# Side-chain swaps in a minibinder against a Polyangiaceae outer membrane protein

The target was a beta-barrel domain-containing outer membrane protein from Polyangiaceae. Its site combined hydrophobic strand residues, neighbouring loops and a short helix near the C-terminus.

Target sequence: MTPAPTGATPAGQTAAPPSAGPDAPIKVEPRYKGRTSRYITWDANIEGALGYSFEGDHHLSGFGRVRGGLLFVNEEDIQAPAFRAVGLTYEISEFTPATFGLQAEFLSLNSGAWIQAGAMIDIQPRPGFMLGAGLSLLGVEAQVRWSEGDGAFIAVYGKLRIPLGIIGVALRD

Starting binder: KTARENVQENLEGARERHRDARAALEEAMANGMADDDPAMYALKVFLFVVFGLEIIEYQGALKMVDELEARQ

Predicted structure:
């Protein structure tokens, strides 16, 4: 019959003053959603892939790749949030110890689907482009590259994508 | 449906997939080596690991959605 202990009256929290961010983050009224709903952080990915290359004879091919760069999160439409990333890539394959590139990625949080596009060049050099798409950690990628003096060739891969930036957020409490 | 709800649904799906993959791997291990196909064991381990990482990815996505909403 007597009420429970009314111990603390959490008078509301300490109006803990926000410390200014590194560059005085703009305090946002919902009125400026496009500017102030953008959140930028670091991003990193590791990817591994296996597939076929059509350079000369058809043969089994594979690569390992890392990407480091920035992740952008917009809240312009909270019903369809997406992560966007851009970064520099380093790739190792059975053909070359080094391929460097620039890659962009779009990841839908509603479905877990992502797409990627990028440009790259290896040390021979062979410039090229890639397109990738998938769900969550798994996807496919197609590449086209040009060999100096002769011919473009195509390769297609199944790949595993490990988003270290997002995982790091999950693990950092 | 909000972004948070969609991410939470994806997280629950990932947990279910991970739970199923764990059960399949545990059953295969209990059957012993007499029926071991190295490729099948490798696949079960792979799926168990991949679906576990998927859970963590969605947990991270949920945190980022929450942080974005807190900033308004």
């Amino acid at each position: 019959m007597t009420p429970a202990p009314t111990g603390a009256t959490p008078a509301g929290q300490t109006a803990a003053p926000p410390s200014a961010g590194p560059d005085a983050p703009i305090k946002v009224e919902p009125r400026y959603k496009g500017r102030t709903s953008r959140y930028i952080t670091w991003d990193a990915n590791i990817e591994g892939a296996l597939g076929y290359s059509f350079e000369g004879d058809h043969h089994l091919s594979g690569f390992g790749r890392v990407r480091g760069g920035l992740l952008f999160v917009n809240e312009e439409d909270i019903q369809a949030p997406a992560f966007r990333a851009v970064g520099l890539t380093y790739e190792i394959s059975e053909f070359t110890p080094a391929t460097f590139g620039l890659q962009a990625e779009f990841l839908s949080l509603n479905s877990g689907a992502w797409i990627q596009a990028g440009a790259m060049i290896d040390i021979q050099p062979r410039p090229g482009f890639m397109l990738g798409a998938g769900l969550s950690l798994l996807g496919v990628e197609a590449q086209v590259r040009w060999s100096e003096g002769d011919g473009a060739f195509i390769a297609v891969y199944g790949k595993l994508r490990i988003p270290l930036g997002i995982i790091g957020v999950a693990l950092r409490d | 449906k909000t972004a948070r709800e969609n991410v939470q649904e994806n997280l629950e799906g990932a947990r279910e997939r991970h739970r199923d993959a764990r059960a399949a791997l545990e059953e295969a291990m209990a059957n012993g080596m007499a029926d071991d196909d190295p490729a099948m064991y490798a696949l079960k381990v792979f799926l168990f690991v991949v679906f576990g990482l998927e859970i963590i990815e969605y947990q991270g996505a949920l945190k980022m959605v929450d942080e974005l909403e807190a900033r308004q």

The 72-residue binder met the site mainly through helix 2, with helix 1 reaching the target's Pro81, Leu109 and Asn110. Each variant carried swaps in the best binder so far, called the template, and was compared with it. All structures and binding effects were computational predictions; nothing was measured.

## Helix 2 and the edges of the site

For Q59E, E69F and R71D together, computed binding was essentially unaltered. Binder position 59 still only grazed the target's Ala170. Phe69 kept the contact with target Ile78 and removed a negative charge near target Glu75, while Asp71 lost a faint contact with target Arg38 and Tyr39. Binder Lys63 also lost a backbone hydrogen bond to target Val169. Small gains and losses may have cancelled, and the template was kept.

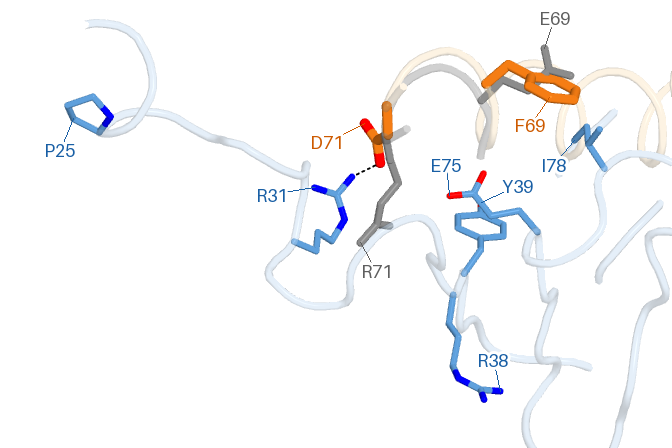
R71D and E69F near target Arg38, Tyr39, Glu75 and Ile78, with old side chains gray, new ones orange and target residues blue. These views use one predicted model apiece and draw its polar contacts as dashes; some don't hold up in repeat predictions, and the text doesn't count them.

Swapping in L53R, I56L and R71M left a far weaker predicted binder, with no reliable placement on the target. Binder Leu53 had rested on target Leu137, and Ile56 on target Ile167 and Leu171. A charge on this greasy patch was a plausible cause, though not tested alone.

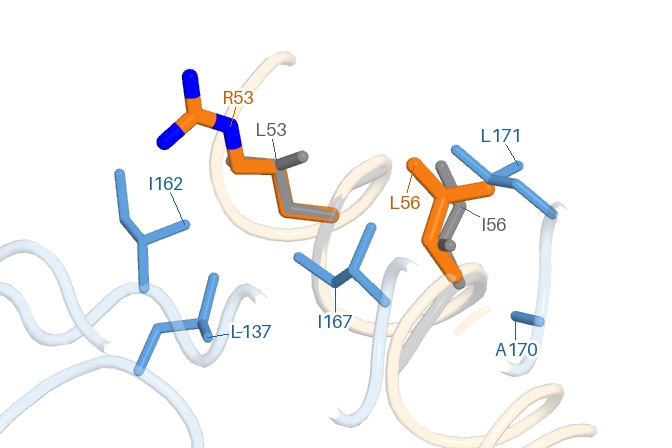
L53R and I56L laid onto the earlier design's pose, beside target Leu137, Ile167 and Leu171.

The variant with N6Q and K63W was predicted to bind more loosely and had no dependable pose. Binder Asn6 had hydrogen-bonded to target Asn110, and Lys63 to the backbone of target Val169 and Arg172. A rigid indole probably could not imitate lysine's flexible reach, but either swap could have contributed.

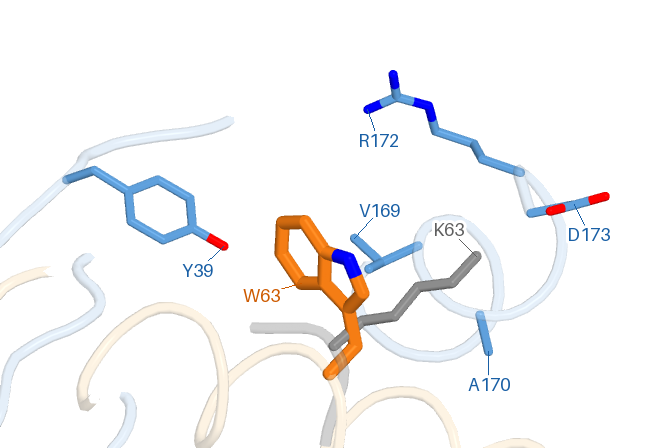
K63W beside target Val169, Ala170, Arg172 and Asp173.

Evaluated alone, Q72M gave about as tight a modelled binder as the template. At the binder's last residue, methionine lay against target Glu75, which glutamine had only brushed. This peripheral contact apparently added little, and the swap was dropped.

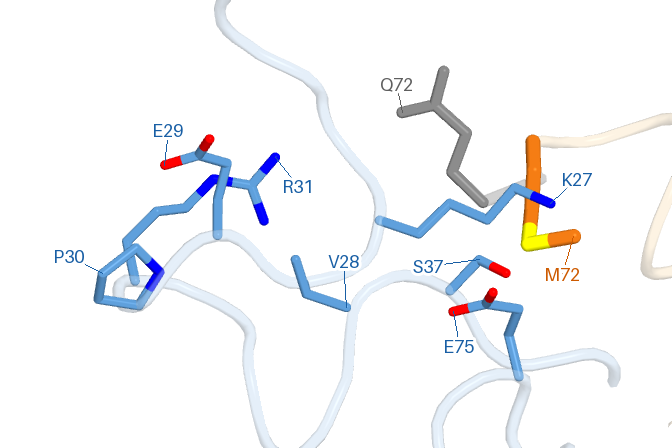
Q72M near target Arg31, Ser37 and Glu75.

With E57Y and A61R, the modelled complex seemed just as tightly bound. Binder Tyr57 gave up glutamate's hydrogen bond to target Ser136 and salt bridge to Arg161, spreading instead over target Ser136, Leu137, Pro163 and Ile166. Binder Arg61 left target Phe83, touched Leu109 and Ile166, and hydrogen-bonded to the target backbone at Leu109 and Asn110. The exchange appeared even, and the template stayed.

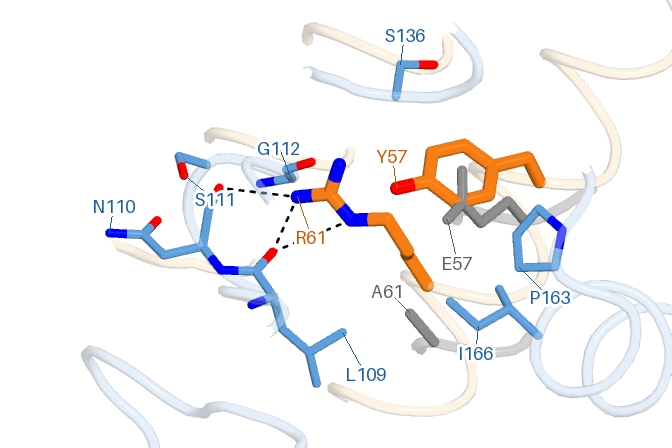
E57Y and A61R among target Leu109, Asn110, Ser136, Pro163 and Ile166.

## Helix 2 from Glu54 to Leu68

Following E54D and E67M, predicted binding was reduced, and the binder's position became uncertain. Binder Glu54 had lain against target Ser136, while Glu67 had hydrogen-bonded to target Tyr39 and paired with Arg172. Aspartate has less reach and methionine no charge, so either might have been responsible.

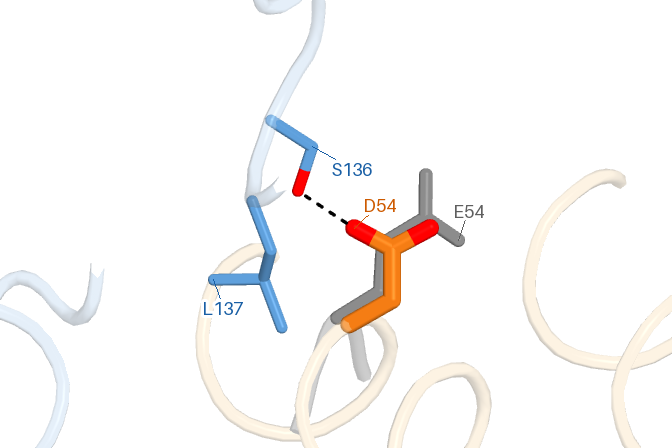
E54D beside target Ser136 and Leu137.

For G60S alone, computed binding was much weaker, and no convincing complex emerged. Binder Gly60 had only skimmed target Ile166, Val169 and Ala170. Those light contacts probably concealed a close helix-to-helix approach with no room for even a small side chain.

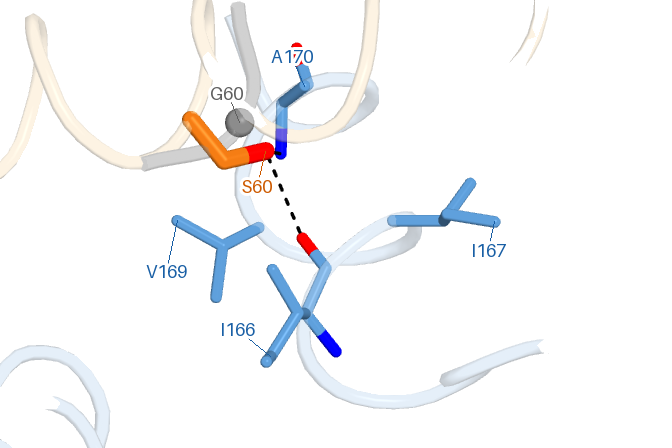
G60S facing target Ile166, Val169 and Ala170.

Swapping in L68A left an about equally good predicted binder. Binder Leu68 had touched target Glu75, whereas alanine touched Tyr39. Nearby, binder Met64, Val65 and Glu67 gained packing on target Ile166, Phe83 and Tyr39, respectively, while Lys63 lost its bond to the target's Val169 backbone. Leucine's bulk seemed dispensable, but the swap was not adopted.

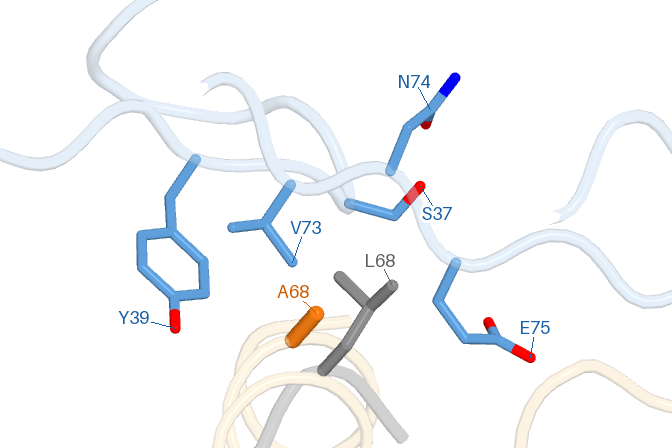
L68A near target Ser37, Tyr39 and Glu75.

The combination of E54I, G60W and K63N was predicted to be far looser than the template, without a trustworthy pose. Isoleucine replaced a polar partner for target Ser136, and asparagine shortened the binder's reach toward the target's C-terminus. Given the serine result, tryptophan at binder position 60 could alone have accounted for the loss.

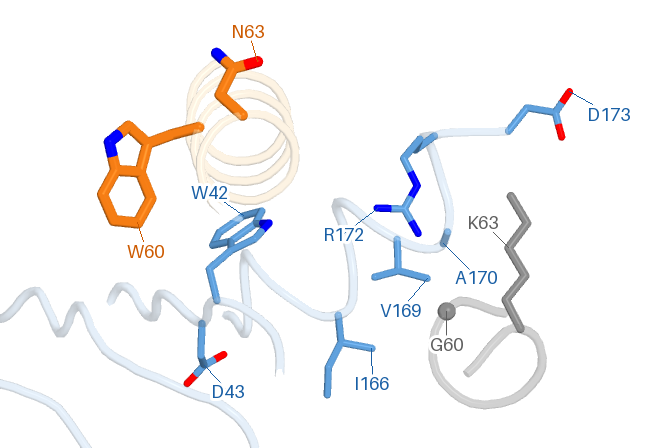
G60W and K63N laid onto the earlier design's pose, near target Ile166, Val169, Ala170 and Arg172.

## Helix 1 and the middle of helix 2

When N6L and A61T were evaluated together, the result was a tighter predicted binder. Binder Leu6 stayed against target Asn110 without asparagine's hydrogen bond, and Thr61 added target Leu109 to alanine's contact with Phe83. Better coverage of nonpolar surface may have helped, although neither swap was isolated. This variant became the template.

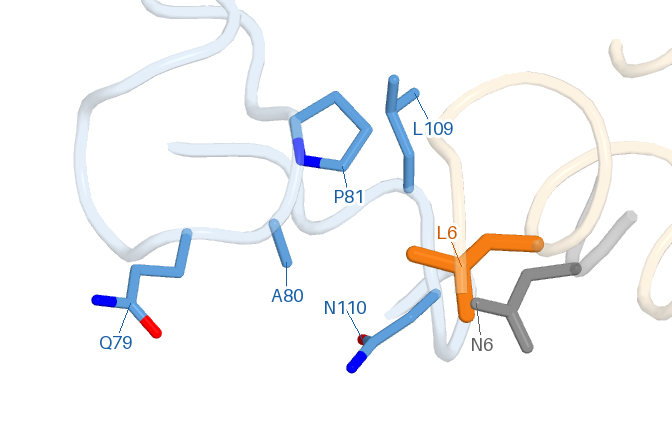
N6L beside target Pro81, Leu109 and Asn110.

With T61Q, the modelled complex seemed far more tightly bound. Binder Gln61 touched the same target residues as threonine, Phe83 and Leu109. Elsewhere, binder Ile56 gained packing on target Leu171, and Leu68 on target Arg38 and Asn74, while Glu54 lost a hydrogen bond to target Ser136. The longer side chain may have seated the helix better, but the contacts did not explain so large a gain. Gln61 was carried forward.

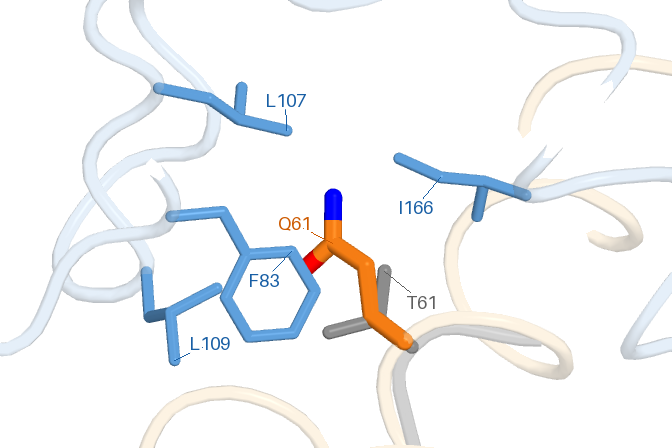
T61Q among target Phe83, Leu107, Leu109 and Ile166.

Following N10H and G60K, predicted binding was greatly reduced, and the binder could not be placed reliably. Binder Asn10 had hydrogen-bonded to the backbone of target Leu109. Histidine might have disturbed that bond, but lysine at the apparently cramped binder position 60 offered sufficient explanation.

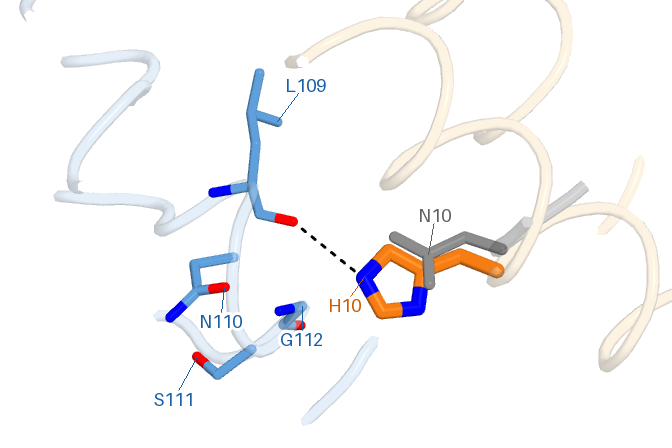
N10H beside target Leu109, Asn110, Ser111 and Gly112.

For L6N and E57F, computed binding was much weaker. Binder Asn6 regained its hydrogen bond to target Asn110 but lost leucine's contact with Pro81. Binder Phe57 traded its predecessor's polar bonds for packing on target Leu107, Ser136, Leu137, Pro163 and Ile166, and binder Tyr58 left target Gly112. Broader contact did not ensure a better prediction. Because the similar Tyr57 had been tolerated in another setting, the ring could not simply be blamed.

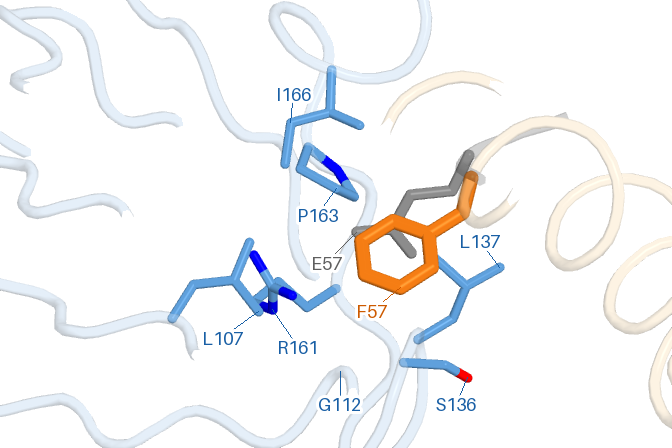
E57F among target Leu107, Ser136, Leu137, Arg161, Pro163 and Ile166.

Swapping in N10G and E54L left a far weaker predicted binder with no settled pose. Glycine removed the amide that bonded to the target's Leu109 backbone and may have loosened helix 1. Leucine set a nonpolar group against target Ser136. Their effects could not be separated.

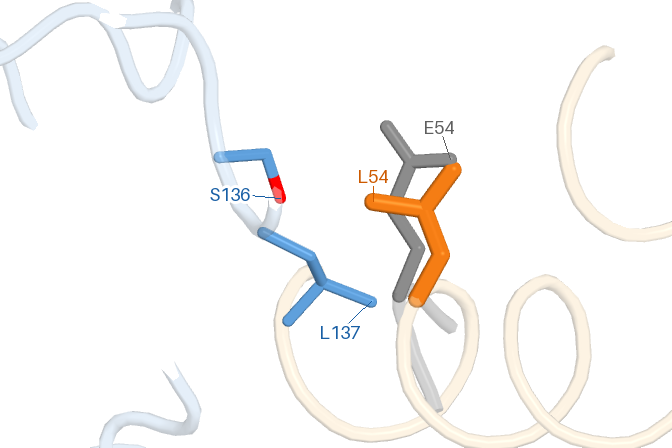
E54L beside target Ser136 and Leu137.

## Around binder positions 57 and 68

The variant with A14S, E57N and L68G was predicted to be tighter than the template. Binder position 14 made no lasting target contact before or after. Binder Asn57 kept only the contact with target Pro163, giving up the bonds to Ser136 and Arg161, while binder Glu54 recovered its hydrogen bond to target Ser136. Binder Gly68 exchanged leucine's broad packing, including target Tyr39 and Val73, for a backbone hydrogen bond to target Ser37. Binder Gln61 shifted from target Leu109 to Ile166, and Glu67 lost its hydrogen bond to target Tyr39. Smaller side chains may have let the helix settle closer. All three swaps entered the template, with none individually credited.

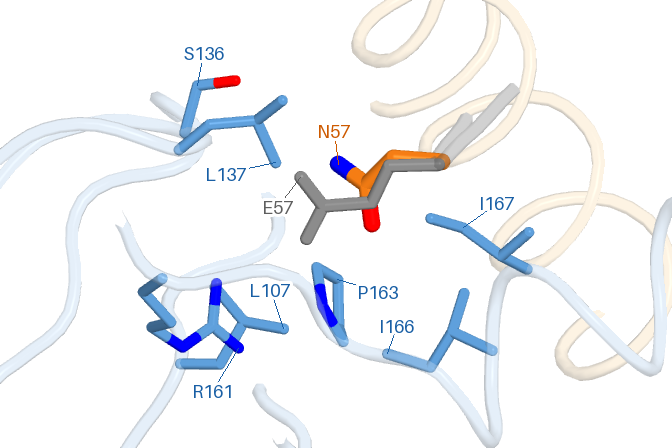
E57N near target Ser136, Arg161, Pro163 and Ile166.

Evaluated together, E67H and E69Q gave a looser predicted binder. Binder His67 lay on target Tyr39 as glutamate had, and Gln69 removed the like-charge pairing with target Glu75. These contacts did not account for the decline, and the template was retained.

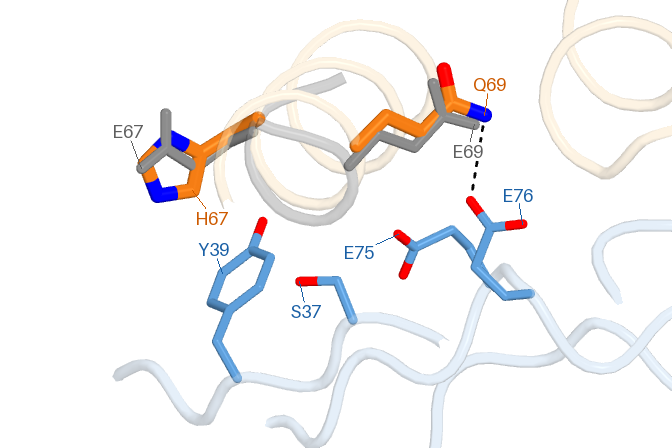
E69Q and E67H near target Ser37, Tyr39 and Glu75.

With L53F, N57F and G68W, the modelled complex seemed far more loosely bound, and its geometry was uncertain. Large rings replaced the binder residues that had met target Leu137, Pro163 and Ser37, respectively. Crowding at any of these places might have displaced the helix.

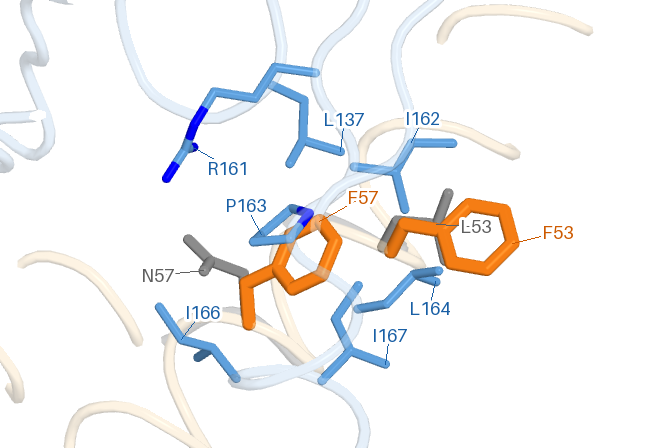
N57F and L53F laid onto the earlier design's pose, beside target Leu137, Pro163 and Ile167.

## The interface as a whole

The best design carried N6L, A14S, E57N, A61Q and L68G. It had a confidently modelled interface and was predicted to bind far better than the starting binder.

Final binder: KTARELVQENLEGSRERHRDARAALEEAMANGMADDDPAMYALKVFLFVVFGLEIINYQGQLKMVDEGEARQ

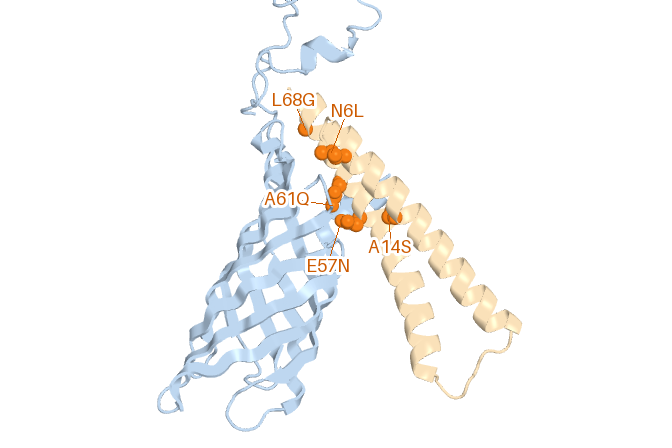
The final complex, with the target pale blue, the binder pale orange and side chains that differ from the start as orange spheres.

The predictions favored a helix with nonpolar side chains along the target's hydrophobic surface: binder Phe46 on target Leu138, Val50 and Leu53 on target Leu137, Ile56 on target Ile167 and Leu171, and Met64 and Val65 on target Phe83. The clearest single-position preferences in the binder were glycine at 60, facing the target's short helix, and glutamine at 61, against target Phe83 and Ile166.

Evidence from combined swaps also favored binder Leu6 on target Pro81, a compact Asn57 on target Pro163, and Gly68 at target Ser37. Polar anchors remained at binder Asn10, bonded to the target's Leu109 backbone, Glu54, bonded to target Ser136, and Lys63, paired with target Asp173. Every variant altering these anchors fared worse, though always with other swaps present.

The predictions argued most firmly against adding a side chain at binder position 60, and more tentatively against charge at 53, replacing Glu67, or several large rings along helix 2. Neither extra packing nor relief of like charges at the binder's C-terminal end brought a predicted gain.